The target is a short chain dehydrogenase from the Terrabacteria group.

Target sequence: METTQKIALVTGGSRGLGRNSAIALSRKGIDVIVTYHTRKDEAESVVKEIEGNGRKAAALQLDAGDVSSFEAFESKLSNVHLEAFA

Starting antibody Fv, with heavy (HC) and light (LC) chains each numbered sequentially: VH: QVQLQQSGAELARPGASVKLSCKATGYTFTDYVIQWVKQRPGQGMEWIGAINPRYGNTRYTQKFKGKATLTADKSSSTAFMQLRSLASEDSAVYYCARGPSIRFGRDDTYWGQGTTLTVSS VL: QAVVTQESALTTSPGETVTLTCRSSTGAITEYNDVNWVQEKPDHLFTGLIGGTTSRNPGVPARFSGSLIGDKAALTITGAQTEDEAIYFCALLYKDHWVFGGGTKLTVL

Folding the sequences together gives this model.
């Protein structure tokens, strides 16, 4: 039986409500991509915590206030999608 | 120590097919994408495509769609590239590489030693 | 379609600092982009140097550094050594492809 791996994208997932949501999703068997703007170290800490729950995670930079950054973000997200699953 | 060991040199005739291999050791094969690159004198480096060994999903540069087919065998930790309908322009050195992983926050890359393919009549 | 441009050749001397650049036809290379630098030595020996534009690969000497200078990515070798004579490629992640530059031949005299 094939299982489909679910992947959630949690924007602002490095702290606060985003962090709590990302961790809660991981406990429900969902792999998680969190985004951060400037605090990569906090996002990586969330990733390590999710990995400690037996799920996969990644941290991806996104400046939601800078539309010019969106193409680069889409390129990286497309690669994460290739890495994670079809 | 991550290693990618590629198969030996190939000599082929026009119209034939060849299957090149890339055996990975020193890491979990299914956790990282394997990328393939073509190098010809005067043509520089061309990215052919990539395969995720866990699920077998692939991506190709448009030039190589229909020319190259990427596969992976999890049990042997080996990636393969088949090249079909060989022609003289397919003569090159072909590399596999474990690319960076955005998913795992890994920026490092590791390269195989290359496989030389010669297509001659 | 993106074109990545590098200097075709540069010459330096042992102990000197040299900077190689990598430019994209699609616009400025920024902190949001992903650039890799790869060294090719004789007999097709490829070594990953820099990934994520600035991150040195494990085991790569500290004299190699990656940065952004203006609208380009840059590889700087601080205190070049004779064994640094090689061809250096940059590769830019663009959409769902990696696009390689033409390579810079670095001569160390």
């Amino acid at each position: 039986m094939e299982t489909t791996q679910k992947i959630a994208l949690v924007t602002g997932g490095s702290r606060g409500l985003g962090r709590n949501s990302a961790i809660a999703l991981s406990r429900k068997g969902i792999d998680v991509i969190v985004t951060y703007h400037t605090r990569k170290d906090e996002a990586e800490s969330v990733v390590k915590e999710i990995e400690g729950n037996g799920r996969k995670a990644a941290a991806l930079q996104l400046d939601a206030g800078d539309v010019s950054s969106f193409e680069a973000f889409e390129s990286k997200l497309s690669n994460v999608h290739l890495e994670a699953f079809a | 120590q991550v290693q990618l060991q590629q198969s030996g040199a190939e000599l082929a005739r026009p119209g034939a097919s060849v299957k090149l291999s890339c055996k990975a050791t020193g890491y979990t094969f299914t956790d990282y994408v394997i990328q393939w690159v073509k190098q010809r004198p005067g043509q520089g480096m061309e990215w052919i495509g990539a395969i995720n060994p866990r699920y077998g999903n692939t991506r190709y540069t448009q030039k190589f769609k229909g020319k190259a087919t990427l596969t992976a065998d999890k049990s042997s930790s080996t990636a393969f590239m088949q090249l079909r309908s060989l022609a003289s322009e397919d003569s090159a050195v072909y590399y596999c590489a474990r690319g960076p992983s955005i998913r795992f926050g890994r920026d490092d890359t590791y390269w195989g030693q290359g496989t030389t393919l010669t297509v001659s009549s | 379609q993106a074109v990545v441009t590098q200097e075709s050749a540069l010459t330096t001397s042992p102990g000197e600092t040299v900077t190689l650049t990598c430019r994209s036809s699609t616009g400025a290379i920024t902190e949001y982009n992903d650039v890799n630098w790869v060294q090719e030595k004789p007999d097709h020996l490829f070594t990953g140097l820099i990934g994520g534009t600035t991150s040195r690969n494990p085991g790569v000497p500290a004299r190699f550094s990656g940065s952004l200078i203006g609208d380009k990515a840059a590889l700087t070798i601080t205190g070049a050594q004779t064994e640094d004579e090689a061809i250096y490629f940059c590769a830019l992640l663009y959409k769902d492809h990696w696009v390689f530059g033409g390579g810079t031949k670095l001569t160390v005299l």

Every structure and change in binding described here is a computational prediction, not an experimental observation.

## Two branched side chains

What does HC N57I + LC Y32V do to the starting design, our first parent? Predicted binding is reduced, and the parent stays. In the parent, HC Asn57 hydrogen-bonds to the backbone of target Leu82, while LC Tyr32 lies against target Gln61, Asp63 and Ser69 and hydrogen-bonds to Asp63. Neither new side chain can form such bonds, but the mutant cannot be placed reliably, so the cause is uncertain.

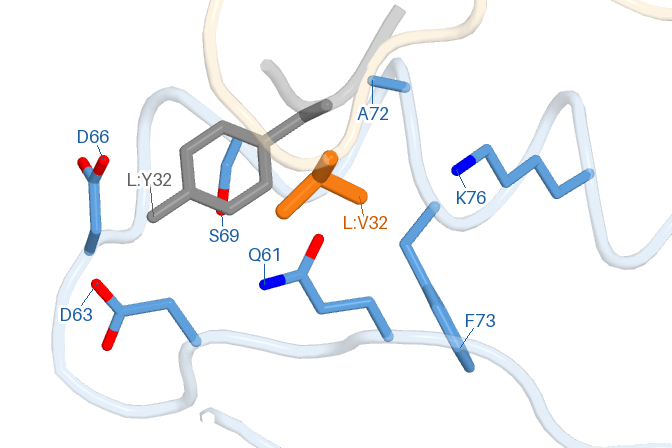
LC Y32V near target Gln61, Asp63 and Ser69, with the old side chain gray, the new one orange and target residues blue. Dashes in these pictures mark polar contacts in a single prediction; the text counts only contacts that most of the models share.

## Removing a hydroxyl

How does HC F104L + LC Y32F fare? Predicted binding is essentially unchanged, so neither mutation is kept. LC Phe32 loses the hydrogen bond to target Asp63 but preserves the ring's packing, and LC Tyr94 gains a bond to target Glu71. HC residue 104 only grazes the target in either form. The hydroxyl of LC Tyr32 therefore seems dispensable.

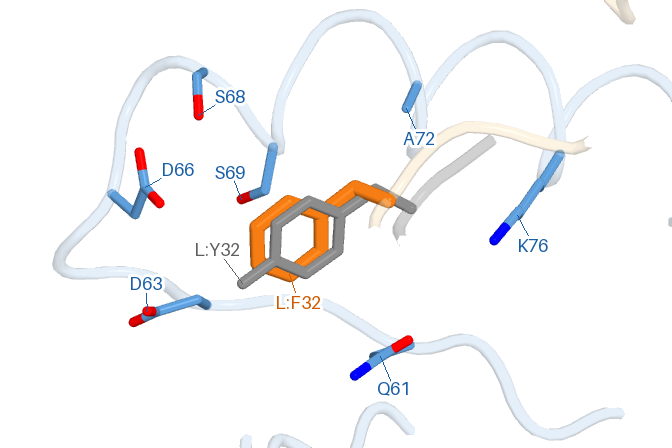
LC Y32F beside target Gln61, Asp63 and Ser69.

## Arginine in CDR-H3

What about HC I102R + LC Y94S? The mutant performs about like the parent in silico and is set aside. HC Ile102 rests on target Lys76, Asn79 and Val80; arginine contacts Leu60, Val80 and Glu83 and keeps the backbone bond to Glu83. Its long aliphatic stem may stand in for isoleucine. LC residue 94 remains peripheral.

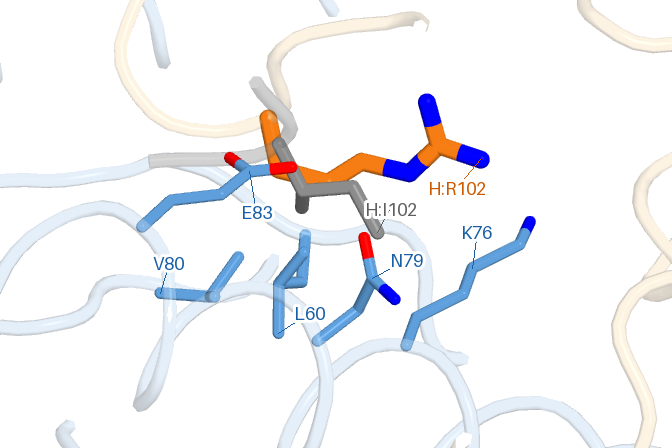
HC I102R among target Leu60, Val80 and Glu83.

## Serine in CDR-H2

What follows from HC Y55S + LC D96N? Predicted affinity hardly moves, and the parent stays. Serine gives up the packing of HC Tyr55 against target Phe85, while LC residue 96 only skims target Ser78 before and after. That aromatic contact appears to contribute little.

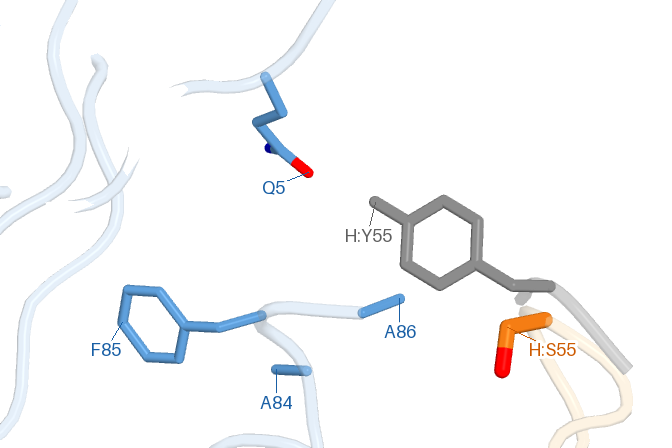
HC Y55S near target Phe85 and Ala86.

## Isoleucine and histidine

Does HC A50I + HC Y55H shift the balance? By the model, the mutant is about as likely to bind, and it is not carried forward. HC Ile50 packs against target Leu82, and HC His55 hydrogen-bonds to the backbone of target Leu82 and Phe85. However, HC Val33 loses its packing on that leucine and HC Asn57 its bond, so gains and losses may cancel.

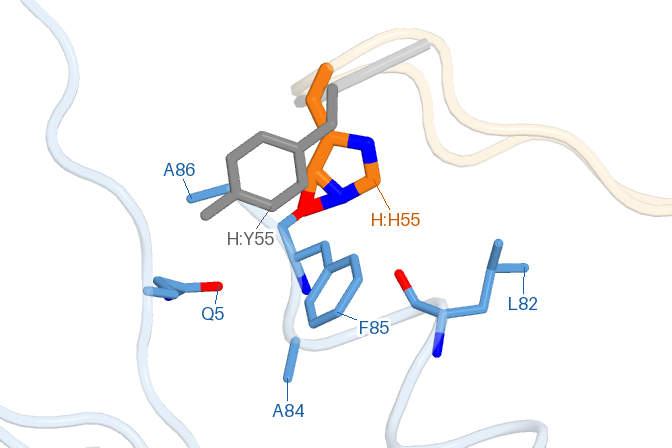
HC Y55H near target Leu82, Phe85 and Ala86.

## Replacing two asparagines

What happens with HC N52S + LC N33I? The modelled interface improves, and this mutant becomes the parent. HC Asn52 hydrogen-bonds to the backbone of target Leu82 and Glu83, whereas the smaller serine simply nestles against Leu82. LC residue 33 makes little contact either way. Elsewhere, HC Tyr55 gains a bond to target Lys56, and LC Asp34 a salt bridge to target Lys76. The benefit may come from this resettling, though neither mutation can claim it alone.

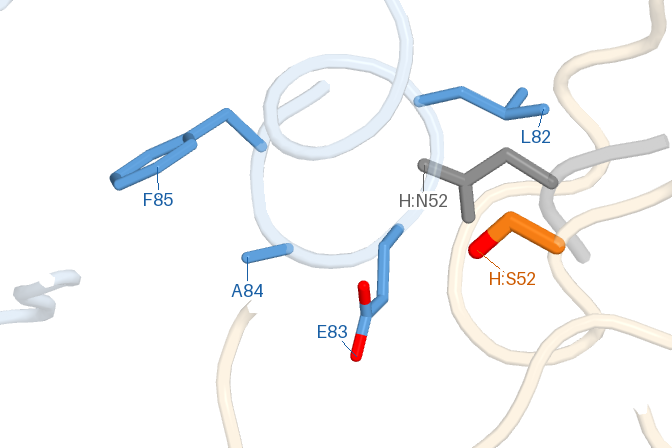
HC N52S beside target Leu82 and Glu83.

## Glutamate and methionine

How does the new parent respond to HC I102E + LC Y32M? Predicted affinity decreases sharply, and both mutations are dropped. No dependable bound structure emerges, so we must reason from the parent. Glutamate would bring a negative charge beside target Val80 and Glu83, and methionine would remove the flat ring lying on target Gln61, Asp63, Asp66 and Ser69. Either could be costly.

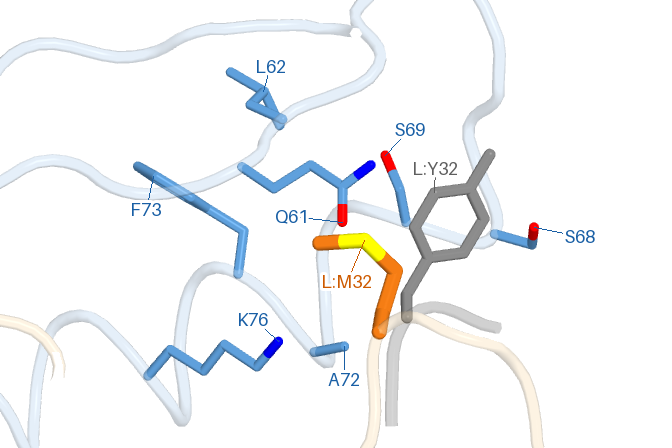
LC Y32M, laid onto the parent's pose, near target Gln61, Ser69 and Lys76.

## Asparagine and phenylalanine

What should we expect of HC Y55N + HC R103F? Predicted binding is about the same, leaving the parent in place. HC Phe103 trades the arginine's salt bridge with target Glu51 for packing that includes target Ile7, Ile33 and Val80, while its backbone still bonds to Glu83. HC Asn55 bonds to the target backbone instead of Lys56. Hydrophobic contact may be compensating for lost polar contact.

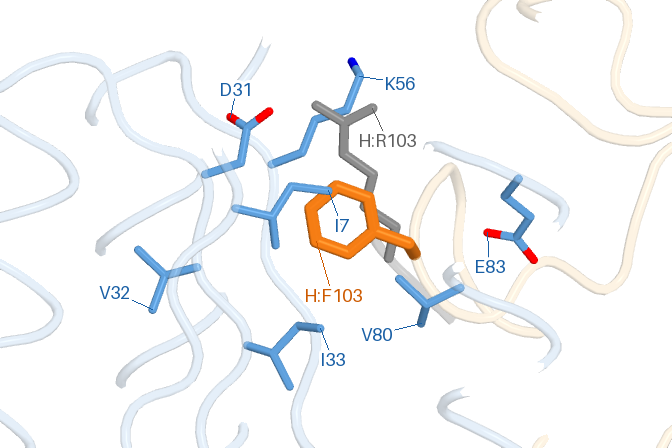
HC R103F, with the parent laid onto the mutant's pose, near target Ile7, Ile33 and Val80.

## Replacing two arginines

And HC R59L + HC R103W? This mutant underperforms badly in silico and is discarded, with no trustworthy placement on the target. In the parent, HC Arg59 hydrogen-bonds to the side chain and backbone of target Ser78, which a leucine side chain cannot do. Since HC position 103 accepts phenylalanine, suspicion falls on HC R59L, although tryptophan may simply be too bulky.

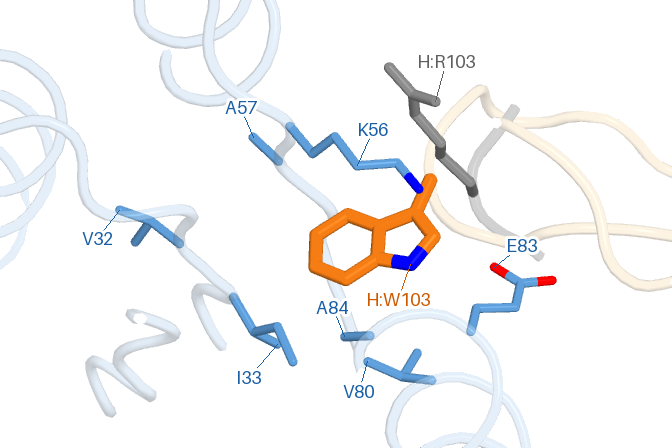
HC R103W near target Ile33, Lys56 and Glu83.

## Two valines

What comes of HC I102V + LC Y32V? The model finds the mutant far less likely to bind, so the parent stays. Its bound arrangement is unresolved, but valine would shorten the reach of HC Ile102 toward target Val80 and could hardly cover the surface under LC Tyr32. Every mutant lacking that ring has lower predicted affinity, which implicates it, though a second mutation is always present.

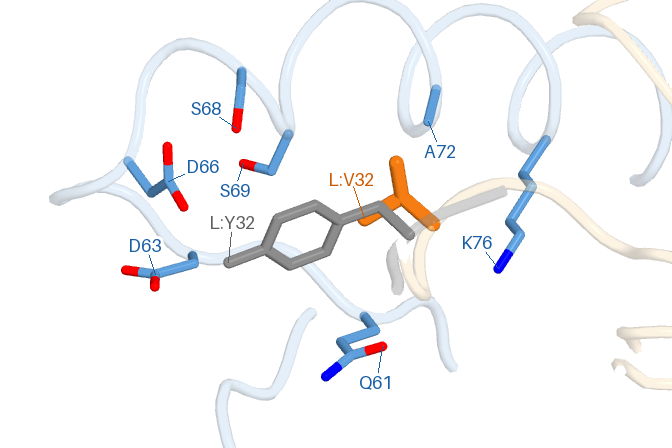
LC Y32V, laid onto the parent's pose, near target Gln61, Asp63 and Asp66.

## A lysine and a reversion

Where does HC G105K + LC I33N lead? Predicted affinity increases, giving a new parent. HC Gly105 has no stable contact, but lysine reaches target Glu44, where its charge should be welcome even though only packing appears. LC residue 33 returns to asparagine and stays marginal. HC Arg59 also gains a bond to target Asn79, and HC Ile102 reaches target Leu60, so the benefit may be distributed.

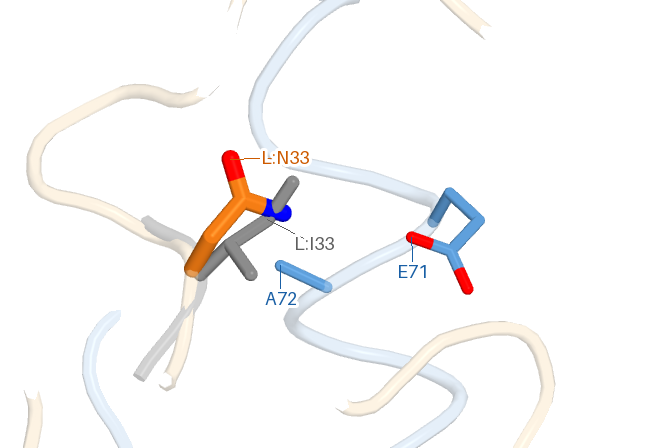
LC I33N near target Glu71 and Ala72.

## Leucine and isoleucine

How does HC R103L + LC T53I compare? The modelled interface deteriorates, and the parent is retained. HC Leu103 contacts target Lys56, Val80 and Glu83 but loses the salt bridge to Glu51, and the new contacts of HC Arg59 and HC Lys105 disappear. LC residue 53 has no lasting contact in either form. Lost charge alone is an unlikely explanation, given the phenylalanine result; perhaps leucine offers too little packing in exchange.

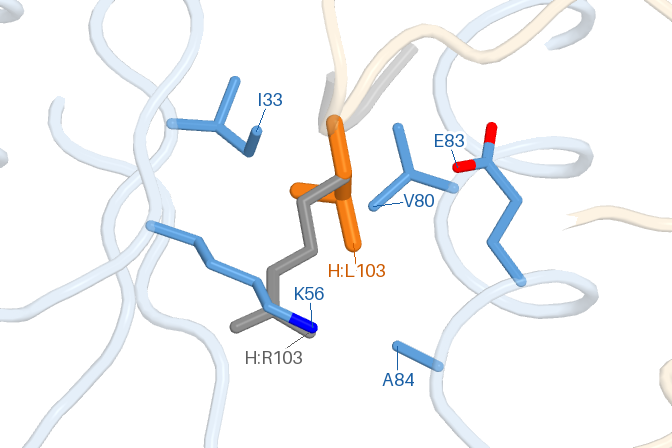
HC R103L, with the parent laid onto the mutant's pose, near target Lys56, Val80 and Glu83.

## One larger, one smaller

What is the effect of HC V33I + LC D96S? The mutant outperforms the parent in silico and replaces it. HC Ile33 lies against target Leu82 and Glu83 just as valine does, and LC Ser96 keeps the aspartate's hydrogen bonds to target Ser75 and Ser78. These contacts do not explain the gain, though snugger packing or removal of a charge might.

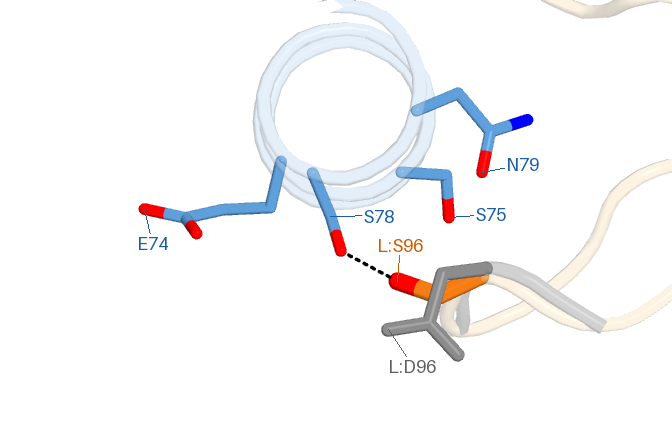
LC D96S beside target Ser75 and Ser78.

## Two light-chain loops

What does LC N57I + LC K95G bring? Predicted binding is greatly reduced, and neither mutation survives. The model cannot settle on a complex. In the parent, LC Asn57 makes no consistent contact, whereas LC Lys95 leans on target Glu71 and bonds through its backbone to Glu71 and Ser75. Glycine probably removes that packing and loosens the loop presenting those bonds.

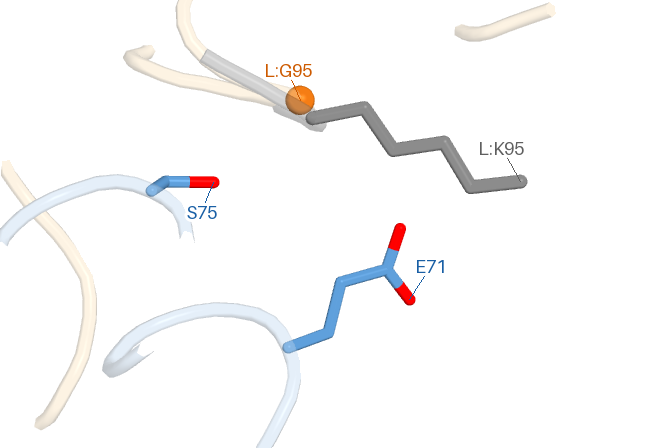
LC K95G near target Glu71 and Ser75.

## Lysine and alanine

What about HC Y55K + HC N57A? Predicted binding is improved, and both mutations are kept. The old residues' hydrogen bonds to target Lys56 and the backbone of Ala84 and Phe85 give way to simple packing against Ala86. Meanwhile HC Ser52 gains a bond to the backbone of target Glu83. The loop may seat more comfortably, even though HC Arg54 now approaches the like-charged target Lys56.

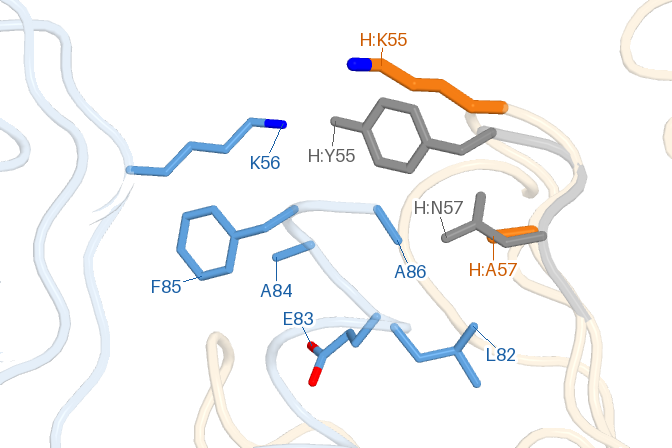
HC Y55K + HC N57A near target Lys56, Leu82, Phe85 and Ala86.

## What the target wants

This last mutant is the best design, far outperforming the start in silico with a confidently modelled interface. It carries HC V33I + N52S + Y55K + N57A + G105K and LC D96S.

Final sequence: VH: QVQLQQSGAELARPGASVKLSCKATGYTFTDYIIQWVKQRPGQGMEWIGAISPRKGATRYTQKFKGKATLTADKSSSTAFMQLRSLASEDSAVYYCARGPSIRFKRDDTYWGQGTTLTVSS VL: QAVVTQESALTTSPGETVTLTCRSSTGAITEYNDVNWVQEKPDHLFTGLIGGTTSRNPGVPARFSGSLIGDKAALTITGAQTEDEAIYFCALLYKSHWVFGGGTKLTVL

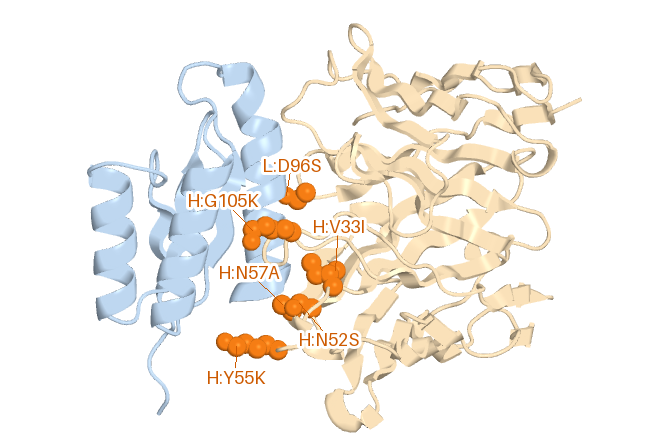
The whole final complex, with the target pale blue, the binder pale orange and side chains that differ from the start as orange spheres.

So what do the predictions favor? At the center, CDR-H3 holds target Glu83 through HC Ser101 and the backbone of HC residues 102 and 103. HC position 102 suits isoleucine or the long stem of arginine against target Val80, and HC position 103 suits arginine or phenylalanine. Around them, the model favors an aromatic ring at LC position 32, a hydrogen-bonding HC Arg59 at target Ser78, and LC Lys95 and Ser96 along the same target helix. It also favors, always as parts of paired mutations, HC Ile33 and a small HC Ser52 against target Leu82, HC Lys55 and Ala57 beside target Ala86, and HC Lys105 toward target Glu44.

With the same caution about pairs, the predictions argue against an aliphatic residue at LC position 32, glycine at LC position 95, leucine at HC position 59, glutamate or valine at HC position 102, and leucine or tryptophan at HC position 103.